The binder covers a helical surface on the VHS domain of Hse1, a class E vacuolar protein-sorting machinery protein from Aspergillus clavatus. Here a tryptophan and several nonpolar side chains lie among acidic and polar neighbours. All structures and binding effects described below are computed predictions, not measurements.

Target sequence: ATDENLTSENWEYILDVCDKVAAEESGAKDAVAAMIKRLAHRNANVQLYTLELANALAQNCGPKIHRELASRSFTDALLRLANDRNTHQQVKSKILERMHDWTRMFSSNPDFGIMEQAYMKLKTQNPNLQ

Starting antibody Fv: VH: EVQLVQSGAEVKKPGASVKVSCKASGYTFTSYFLHWVRQAPGQGLEWIGYIYPGKGRTTYARKFQGRVTMTADTSTSTVYMELSSLRSEDTAVYYCARPLTIDSWALAYWGQGTLVTVSS VL: DVQVTQSPSSLSASVGDRVTITCRSSQSTFEFLGKTYFSWYLHKPGKAPQLLIYEASTRASGVPDRFSGSGSGTDFTLTISSLQPEDFATYYCQQVARLRITFGQGTKVEIK

The predicted pose of the binder on its target:
Amino acid sequence: ATDENLTSENWEYILDVCDKVAAEESGAKDAVAAMIKRLAHRNANVQLYTLELANALAQNCGPKIHRELASRSFTDALLRLANDRNTHQQVKSKILERMHDWTRMFSSNPDFGIMEQAYMKLKTQNPNLQ
Amino acid sequence: EVQLVQSGAEVKKPGASVKVSCKASGYTFTSYFLHWVRQAPGQGLEWIGYIYPGKGRTTYARKFQGRVTMTADTSTSTVYMELSSLRSEDTAVYYCARPLTIDSWALAYWGQGTLVTVSS
Amino acid sequence: DVQVTQSPSSLSASVGDRVTITCRSSQSTFEFLGKTYFSWYLHKPGKAPQLLIYEASTRASGVPDRFSGSGSGTDFTLTISSLQPEDFATYYCQQVARLRITFGQGTKVEIK
């Protein structure tokens, strides 16, 4: 397959997920649950892409996805991955970067404060992580 | 070579509809989003929306939601943009445009433009 | 609703001048896989717009190196280091956010 074909499917996926989030009661929860499963994949490239996908959805799909990203299950998955000795340094750095971004993105909504709490916990547990 | 060739100028009365065509060549029609952008006299560029011909997916700018419909005919590699309930402020040059690559939102290839004039 | 404001709305300049145009957005520009989805265009009357810069700082094919772009997040800048006679035109920035394109209102660059 060409690079053009692979990347076109990525945009169709992002658009499809945002449509399902808007149309279905369980859409955001199902999307985040799938991402949690993919974060458990041992391949670092799968983990990095999953973090980038979560951020693309956060940027595009509105408050329903924000609520599920700002959840115990998602934030616990991020912390477990960042604290695992076998996790590639690039993945740990990306988790730090994205949690910082999501803390800022969610700062206006007090219902989403678990992301800030998880971000602070990550920094405390990993003081040298850049 | 990528080419986007649009239909000719239109003159319409308020309340009517207009349907502008954009015929694509030189690339795989179903693999790229195709965007519509207009410019009214003395105004800036205004994005109307896009269509993905491969699956018929459309997204329209909020301002045009409910008045615009985009369709694609893959057998002729042609996209259509229909704007209904026309008003004088819809007088503009309408462009179709294709992104640089299938992942890009940078509009690299443009049709020649179609002037739509709405007047009583 | 995403608002993108260009500054200035117009300017007068002489050939050889350095010109700077800025865009500020109410929403952070979409970023995915290391790419920032922000572009600059040149538009002359009677012609279709021309892509100048994409991904914030990458020149499109055939665009002279006097054009440069920079910025991230909500603030972006187009610089023309030494204005040429063919550069008198209207310039537009373009942002992607929330699955939609928004253009700035334009900056008209006129000969002094």

Numbering is sequential along each chain. Binder residues carry VH or VL, and unprefixed residues belong to the target. The starting design is the first lead.

## Candidate 1

VH Trp105 rests against Trp11, while VL Leu99 contacts Leu15, Cys18 and Asn60. If I change VH tryptophan 105 to lysine and VL leucine 99 to tyrosine, does binding go down?

Result: Yes, predicted binding drops. Both new side chains touch Trp11, and the tyrosine keeps leucine's partners. Partly burying lysine's charge may be costly, though neither replacement is tested alone.

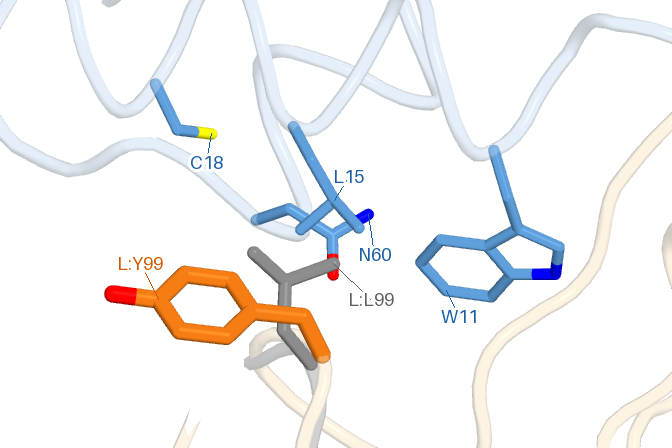
VL leucine 99 to tyrosine beside Trp11, Leu15, Cys18 and Asn60, with the old side chain gray, the new orange and target residues blue. Dashes in these pictures mark polar contacts in a single prediction; the text follows the consensus of the predictions, so the two can differ.

## Candidate 2

VL Glu31 hydrogen-bonds through its backbone to Gln59. Does changing VL glutamate 31 to glutamine, with VH tryptophan 105 to asparagine beside Trp11 and VL leucine 99 to tyrosine beside Leu15, tighten binding?

Result: No, modelled binding is just as tight, so the lead stays. The asparagine only grazes Trp11, but VL Tyr99 and VH Asp103 gain contacts with that ring, perhaps compensating.

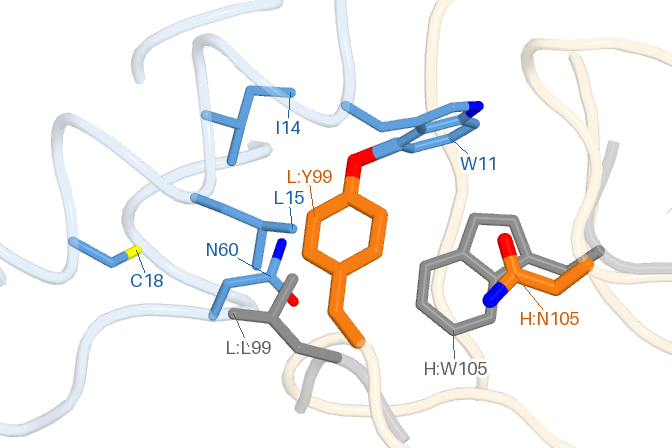
VL leucine 99 to tyrosine and VH tryptophan 105 to asparagine, near Trp11, Leu15 and Asn60.

## Candidate 3

VL Phe30 contacts Trp11, Ala56, Gln59 and Asn60, VL Glu31 bonds to Gln59, and VL Leu33 meets Tyr49 and Glu52. Can I order VL phenylalanine 30 to threonine, glutamate 31 to glutamine and leucine 33 to lysine without losing binding?

Result: Probably not, as predicted binding likely drops. The threonine keeps only Trp11, and the lysine leaves Tyr49. Reduced nonpolar coverage may be responsible.

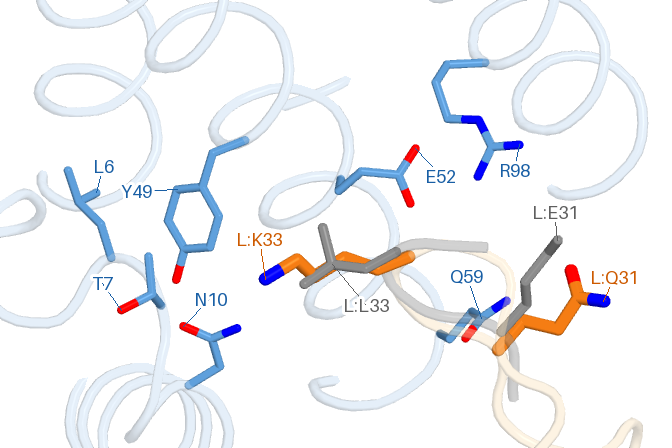
VL leucine 33 to lysine and glutamate 31 to glutamine, near Tyr49, Glu52 and Gln59.

## Candidate 4

VH Phe33 and VH Arg57 touch Leu15, and the arginine forms salt bridges with Glu12, Asp16 and Asp19. How do VH phenylalanine 33 to valine and arginine 57 to leucine affect the thermodynamic favourability of binding?

Result: It is predicted to be about the same. Valine scarcely reaches Leu15, but leucine lies against Leu15, Asp16 and Asp19. A new salt bridge from VH Lys55 to Asp16 may help offset those lost.

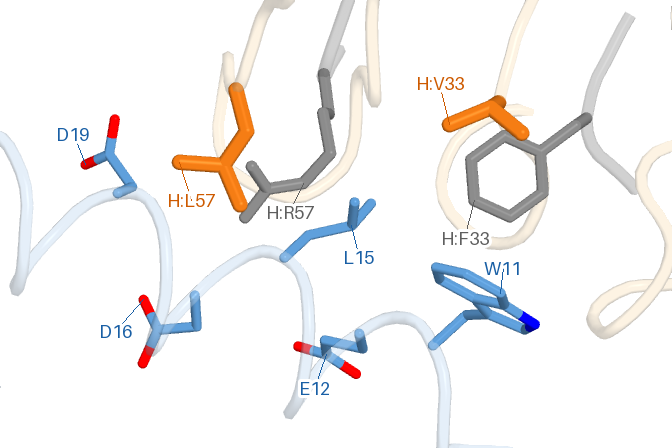
VH arginine 57 to leucine and phenylalanine 33 to valine, near Glu12, Leu15, Asp16 and Asp19.

## Candidate 5

VH Ile102 touches Glu4 and Ser8, while VL Thr58 has no lasting target contact. If I change VH isoleucine 102 to glutamate and VL threonine 58 to asparagine, does binding go down?

Result: No, computed binding holds steady. The glutamate hydrogen-bonds to Ser8 but leaves Glu4, plausibly an even trade. The asparagine stays out of the interface.

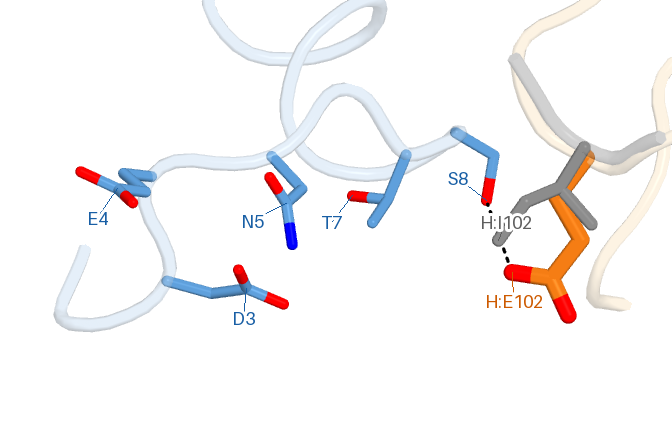
VH isoleucine 102 to glutamate, near Glu4 and Ser8.

## Candidate 6

VL Phe30 spans Trp11, Ala56, Gln59 and Asn60, beside VL Glu31's backbone bond to Gln59. Does a variant with VL phenylalanine 30 to tyrosine and glutamate 31 to aspartate bind more tightly than the current lead?

Result: No, it is expected to bind less tightly. The ring loses Gln59 and the backbone bond disappears, suggesting that this loop fits the helix less well.

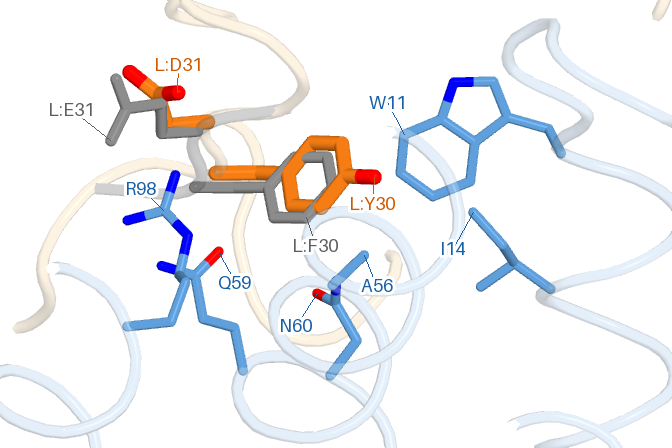
VL phenylalanine 30 to tyrosine and glutamate 31 to aspartate, near Trp11, Gln59 and Asn60.

## Candidate 7

VH Tyr52 leans on Glu12, and VL Glu31 bonds to Gln59. Can I order VH tyrosine 52 to phenylalanine and VL glutamate 31 to valine without worrying about binding?

Result: Yes, predicted binding improves slightly, and both replacements carry forward. Both contacts persist, evidently needing neither the hydroxyl nor the carboxylate. The contacts do not explain the gain.

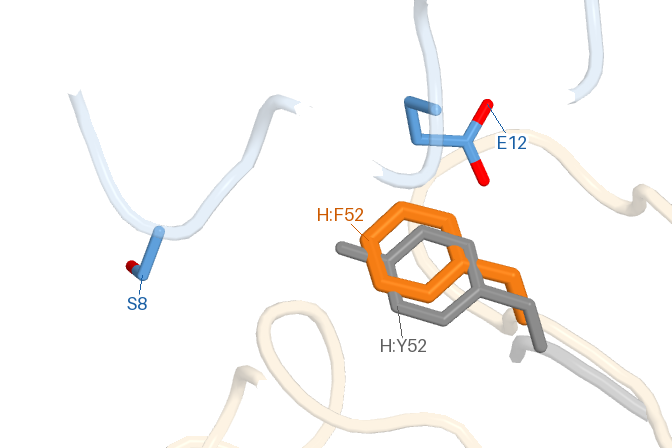
VH tyrosine 52 to phenylalanine, near Ser8 and Glu12.

## Candidate 8

VH Ile102 touches Ser8. VL Phe32 and VL Leu33 share Tyr49 and Glu52, with the phenylalanine also reaching Ile14 and Ala56. How is binding favourability affected by VH isoleucine 102 to glutamate, VL phenylalanine 32 to tyrosine and VL leucine 33 to phenylalanine?

Result: It is essentially unaffected in the model. The glutamate's backbone bonds to Ser8's, and both rings reach Leu6, but the tyrosine loses Tyr49. Gains and losses may cancel.

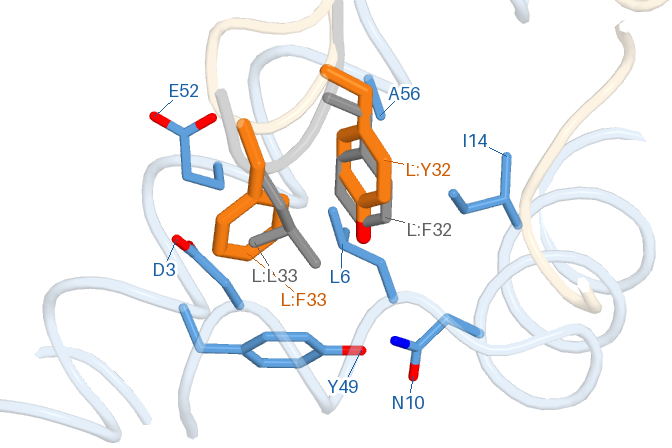
VL phenylalanine 32 to tyrosine and leucine 33 to phenylalanine, near Leu6, Tyr49 and Glu52.

## Candidate 9

VL Phe30 covers Trp11, Ala56, Gln59 and Asn60, VL Val31 bonds to Gln59, and VL Leu33 touches Tyr49 and Glu52. If I change VL phenylalanine 30 to tyrosine, valine 31 to aspartate and leucine 33 to phenylalanine, does binding go down?

Result: Yes, modelled binding drops. The binder shifts, and although VL Phe33 gains Glu9 and Ile14, the Gln59 bond breaks. As in candidate 6, the tyrosine and aspartate pair may unseat the loop.

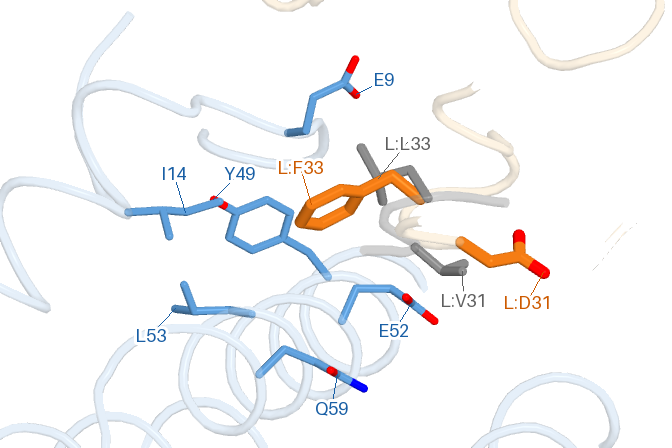
VL leucine 33 to phenylalanine and valine 31 to aspartate, near Tyr49, Glu52 and Gln59.

## Candidate 10

VL Phe32 touches Ile14 and Ala56 and shares Tyr49 and Glu52 with VL Leu33. Do VL phenylalanine 32 to tyrosine and leucine 33 to phenylalanine alone give tighter binding than the current lead?

Result: No, predicted binding is about as tight. The tyrosine hydrogen-bonds to Asn10 and touches Trp11 and Ala56, while VH Asp103 loses its backbone bond to Trp11. Contacts seem redistributed rather than strengthened.

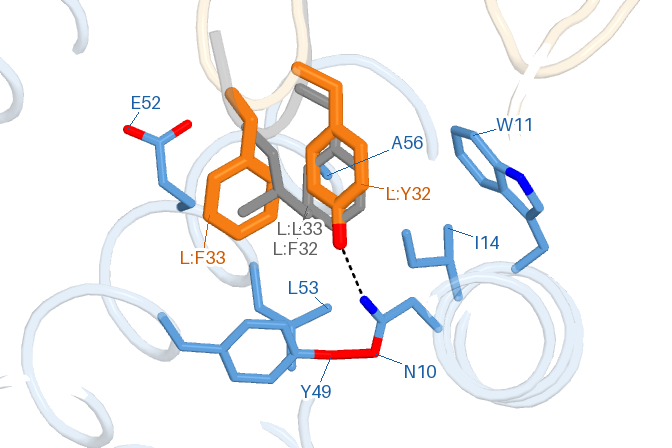
VL phenylalanine 32 to tyrosine and leucine 33 to phenylalanine, near Asn10, Trp11 and Tyr49.

## Candidate 11

VH Ser104 has no consistent target partner, while VL Leu99 meets Trp11, Leu15 and Asn60. Can I order VH serine 104 to proline and VL leucine 99 to phenylalanine without losing binding?

Result: Yes, binding is expected to improve, and this becomes the current lead. The binder repositions, with proline against Trp11 and phenylalanine also reaching Cys18. Either could help by covering nonpolar surface, and proline may stiffen its loop.

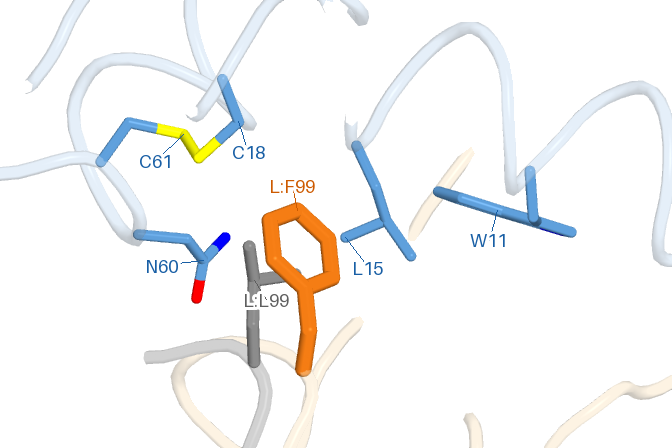
VL leucine 99 to phenylalanine, near Trp11, Leu15, Cys18 and Asn60.

## Candidate 12

VH Pro99 grazes Ser8, and VL Leu33 contacts Tyr49 and Glu52. How do VH proline 99 to alanine and VL leucine 33 to phenylalanine affect binding favourability?

Result: Computed favourability hardly changes. The alanine makes no stable contact, and the phenylalanine adds Thr2 and Glu4. Such polar neighbours may offer a nonpolar ring little reward.

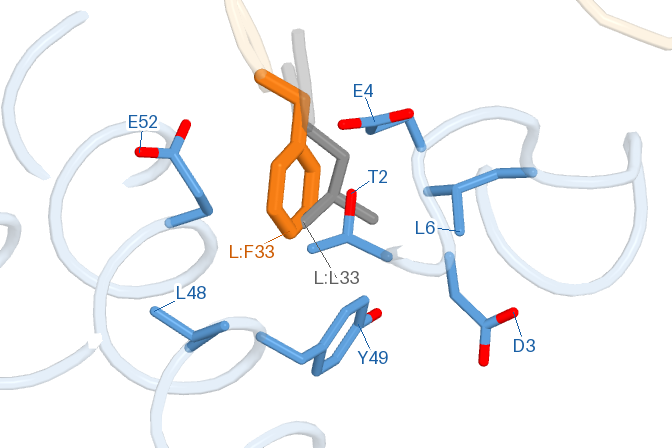
VL leucine 33 to phenylalanine, near Thr2, Glu4, Tyr49 and Glu52.

## Candidate 13

VH Thr101 skims Leu6, Thr7 and Ser8, and VL Val31 now lacks a steady partner. VL Phe32 contacts Leu6, Trp11, Tyr49, Glu52, Leu53 and Ala56. If I change VH threonine 101 to glycine, VL valine 31 to glutamate and VL phenylalanine 32 to tyrosine, does binding go down?

Result: No, predicted binding goes up, and all three carry forward. The glutamate regains the backbone bond to Gln59, while the tyrosine keeps only Trp11, Glu52 and Ala56. Glycine has no steady contact but may let VH Ile102 settle onto Thr7 and Ser8. The contributions cannot be separated here.

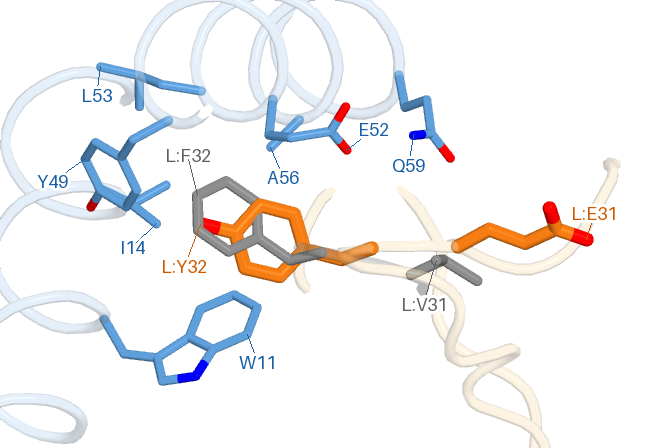
VL phenylalanine 32 to tyrosine and valine 31 to glutamate, near Trp11, Glu52 and Gln59.

## Candidate 14

VH Phe52 touches Ser8 and Glu12, while VL Phe99 nestles among Ile14, Leu15, Cys18, Ala56, Asn60 and Cys61. Do VH phenylalanine 52 to arginine and VL phenylalanine 99 to asparagine tighten binding?

Result: No, modelled binding is far weaker. The binder shifts, and the arginine forms a salt bridge with Glu12, but the asparagine retains only Asn60. Uncovering the nonpolar patch is a likely cost, though the arginine may contribute.

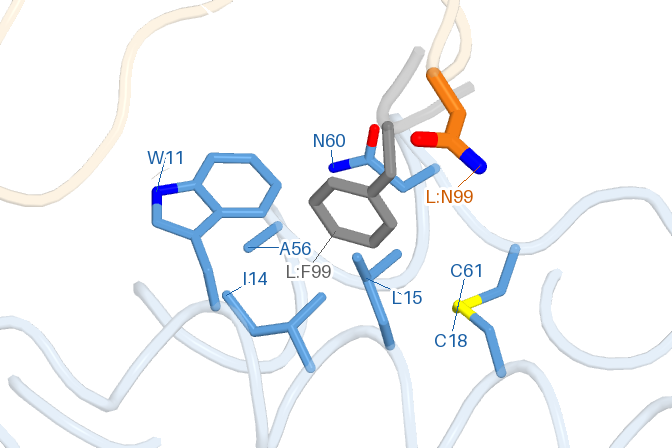
VL phenylalanine 99 to asparagine, near Ile14, Leu15, Cys18 and Asn60.

## Candidate 15

VH Pro104 and VL Tyr32 both touch Trp11, and the tyrosine also meets Glu52 and Ala56. Can I order VH proline 104 to leucine and VL tyrosine 32 to phenylalanine without losing binding?

Result: Probably not, since computed binding likely falls. Leucine keeps Trp11, and phenylalanine adds Leu6, Ile14 and Tyr49. Losing proline's rigidity or tyrosine's hydroxyl may outweigh the extra packing.

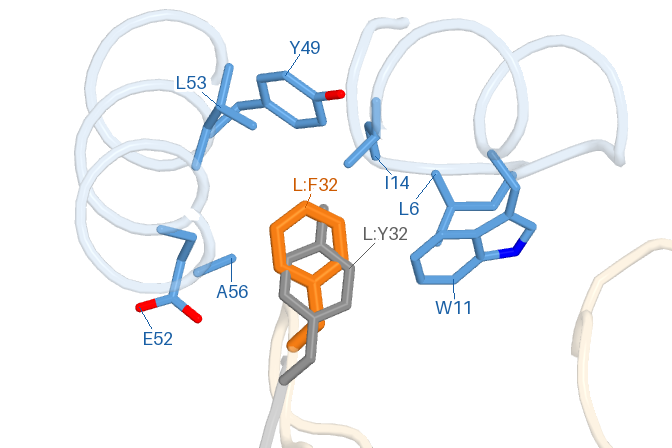
VL tyrosine 32 to phenylalanine, near Leu6, Trp11, Ile14 and Tyr49.

## Candidate 16

VL Tyr32 lies against Trp11, Glu52 and Ala56, while VL Thr58 is outside the interface. How do VL tyrosine 32 to phenylalanine and threonine 58 to asparagine affect binding favourability?

Result: It is predicted to go down. The ring spreads its contacts, but VH Ile102 loses Thr7 and Ser8, and VH Asp103 its bond to Trp11. Because the asparagine was tolerated in candidate 5, the missing hydroxyl is the likelier cause.

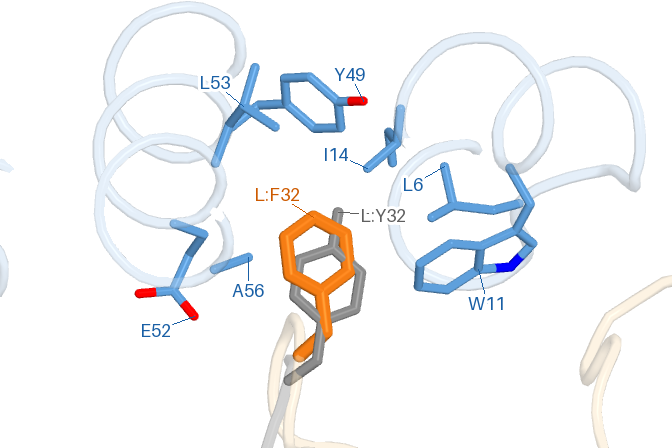
VL tyrosine 32 to phenylalanine, near Trp11, Glu52 and Ala56.

## Candidate 17

VH Ile102 contacts Glu4, Thr7 and Ser8. VL Phe30 and VL Tyr32 share Trp11 and Ala56, also reaching Gln59 and Glu52 respectively. If I change VH isoleucine 102 to glutamate, VL phenylalanine 30 to tryptophan and VL tyrosine 32 to leucine, does binding go down?

Result: Yes, predicted binding drops sharply. The glutamate sits near the similarly charged Glu4, the tryptophan adds Asn60, and the leucine loses Ala56. Repulsion may matter in this arrangement, but earlier leads tolerated the glutamate, so the VL replacements are also suspect.

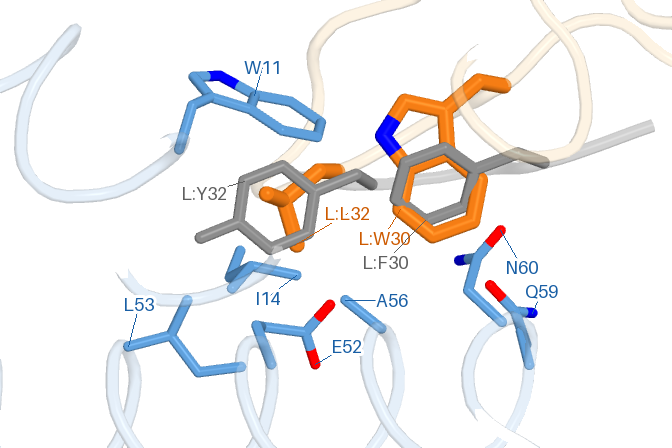
VL phenylalanine 30 to tryptophan and tyrosine 32 to leucine, near Trp11, Ala56 and Asn60.

## Candidate 18

VH Ile102 rests on Glu4, Thr7 and Ser8, and VL Tyr32 on Trp11, Glu52 and Ala56. Do VH isoleucine 102 to tyrosine and VL tyrosine 32 to phenylalanine give tighter binding than the current lead?

Result: No, modelled binding is slightly weaker. VH Tyr102 meets Asn5 and makes a backbone bond to Trp11, and VL Phe32 packs broadly. Lost hydrogen bonds from VH Asp103 to Trp11 and VL Glu31 to Gln59 may tip the balance.

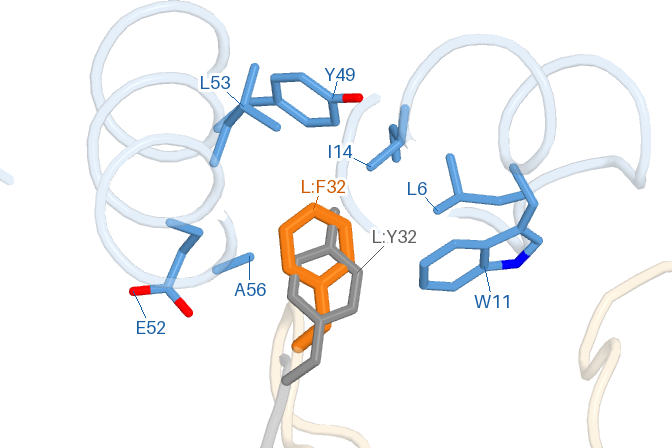
VL tyrosine 32 to phenylalanine, near Trp11, Tyr49 and Leu53.

## What the predictions favour

Candidate 13 is the best design overall, predicted to bind far better than the start, with a confidently modelled interface. It carries VH tyrosine 52 to phenylalanine, threonine 101 to glycine and serine 104 to proline, plus VL phenylalanine 32 to tyrosine and leucine 99 to phenylalanine. VL position 31 is back to its original glutamate.

Final sequence: VH: EVQLVQSGAEVKKPGASVKVSCKASGYTFTSYFLHWVRQAPGQGLEWIGYIFPGKGRTTYARKFQGRVTMTADTSTSTVYMELSSLRSEDTAVYYCARPLGIDPWALAYWGQGTLVTVSS VL: DVQVTQSPSSLSASVGDRVTITCRSSQSTFEYLGKTYFSWYLHKPGKAPQLLIYEASTRASGVPDRFSGSGSGTDFTLTISSLQPEDFATYYCQQVARFRITFGQGTKVEIK

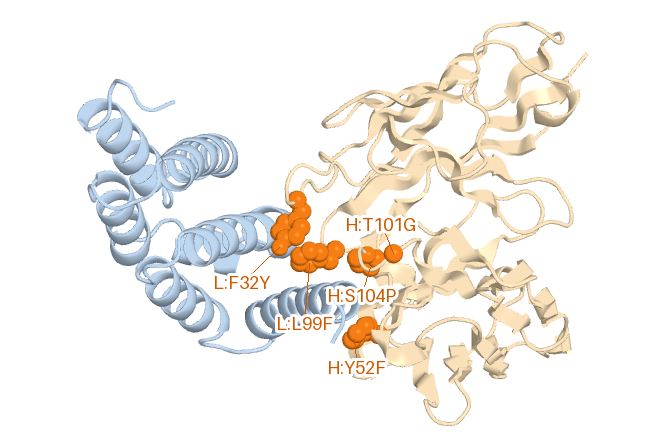
The whole final complex, with the target pale blue, the binder pale orange and side chains that differ from the start as orange spheres.

The predictions favour surrounding Trp11 with rings: VH Phe33, Pro104 and Trp105, and VL Phe30, Tyr32 and Tyr37. They also favour a large nonpolar side chain at VL position 99, where phenylalanine covers Ile14, Leu15, Cys18 and Cys61. In the final setting, tyrosine appears preferable at VL position 32, even though phenylalanine touches more of the target.

Around this core, the favoured design keeps backbone hydrogen bonds to Gln59 and Asn60, with VH Ile102 against Thr7 and Ser8. The salt bridges of VH Arg57 appear replaceable, and a ring at VL position 33 brings no evident gain.

Since the replacements come in groups, the cautions are inferences. The predictions argue against a small polar residue at VL position 99, lysine at VH position 105, giving up VL Phe30, and pairing VL Tyr30 with VL Asp31.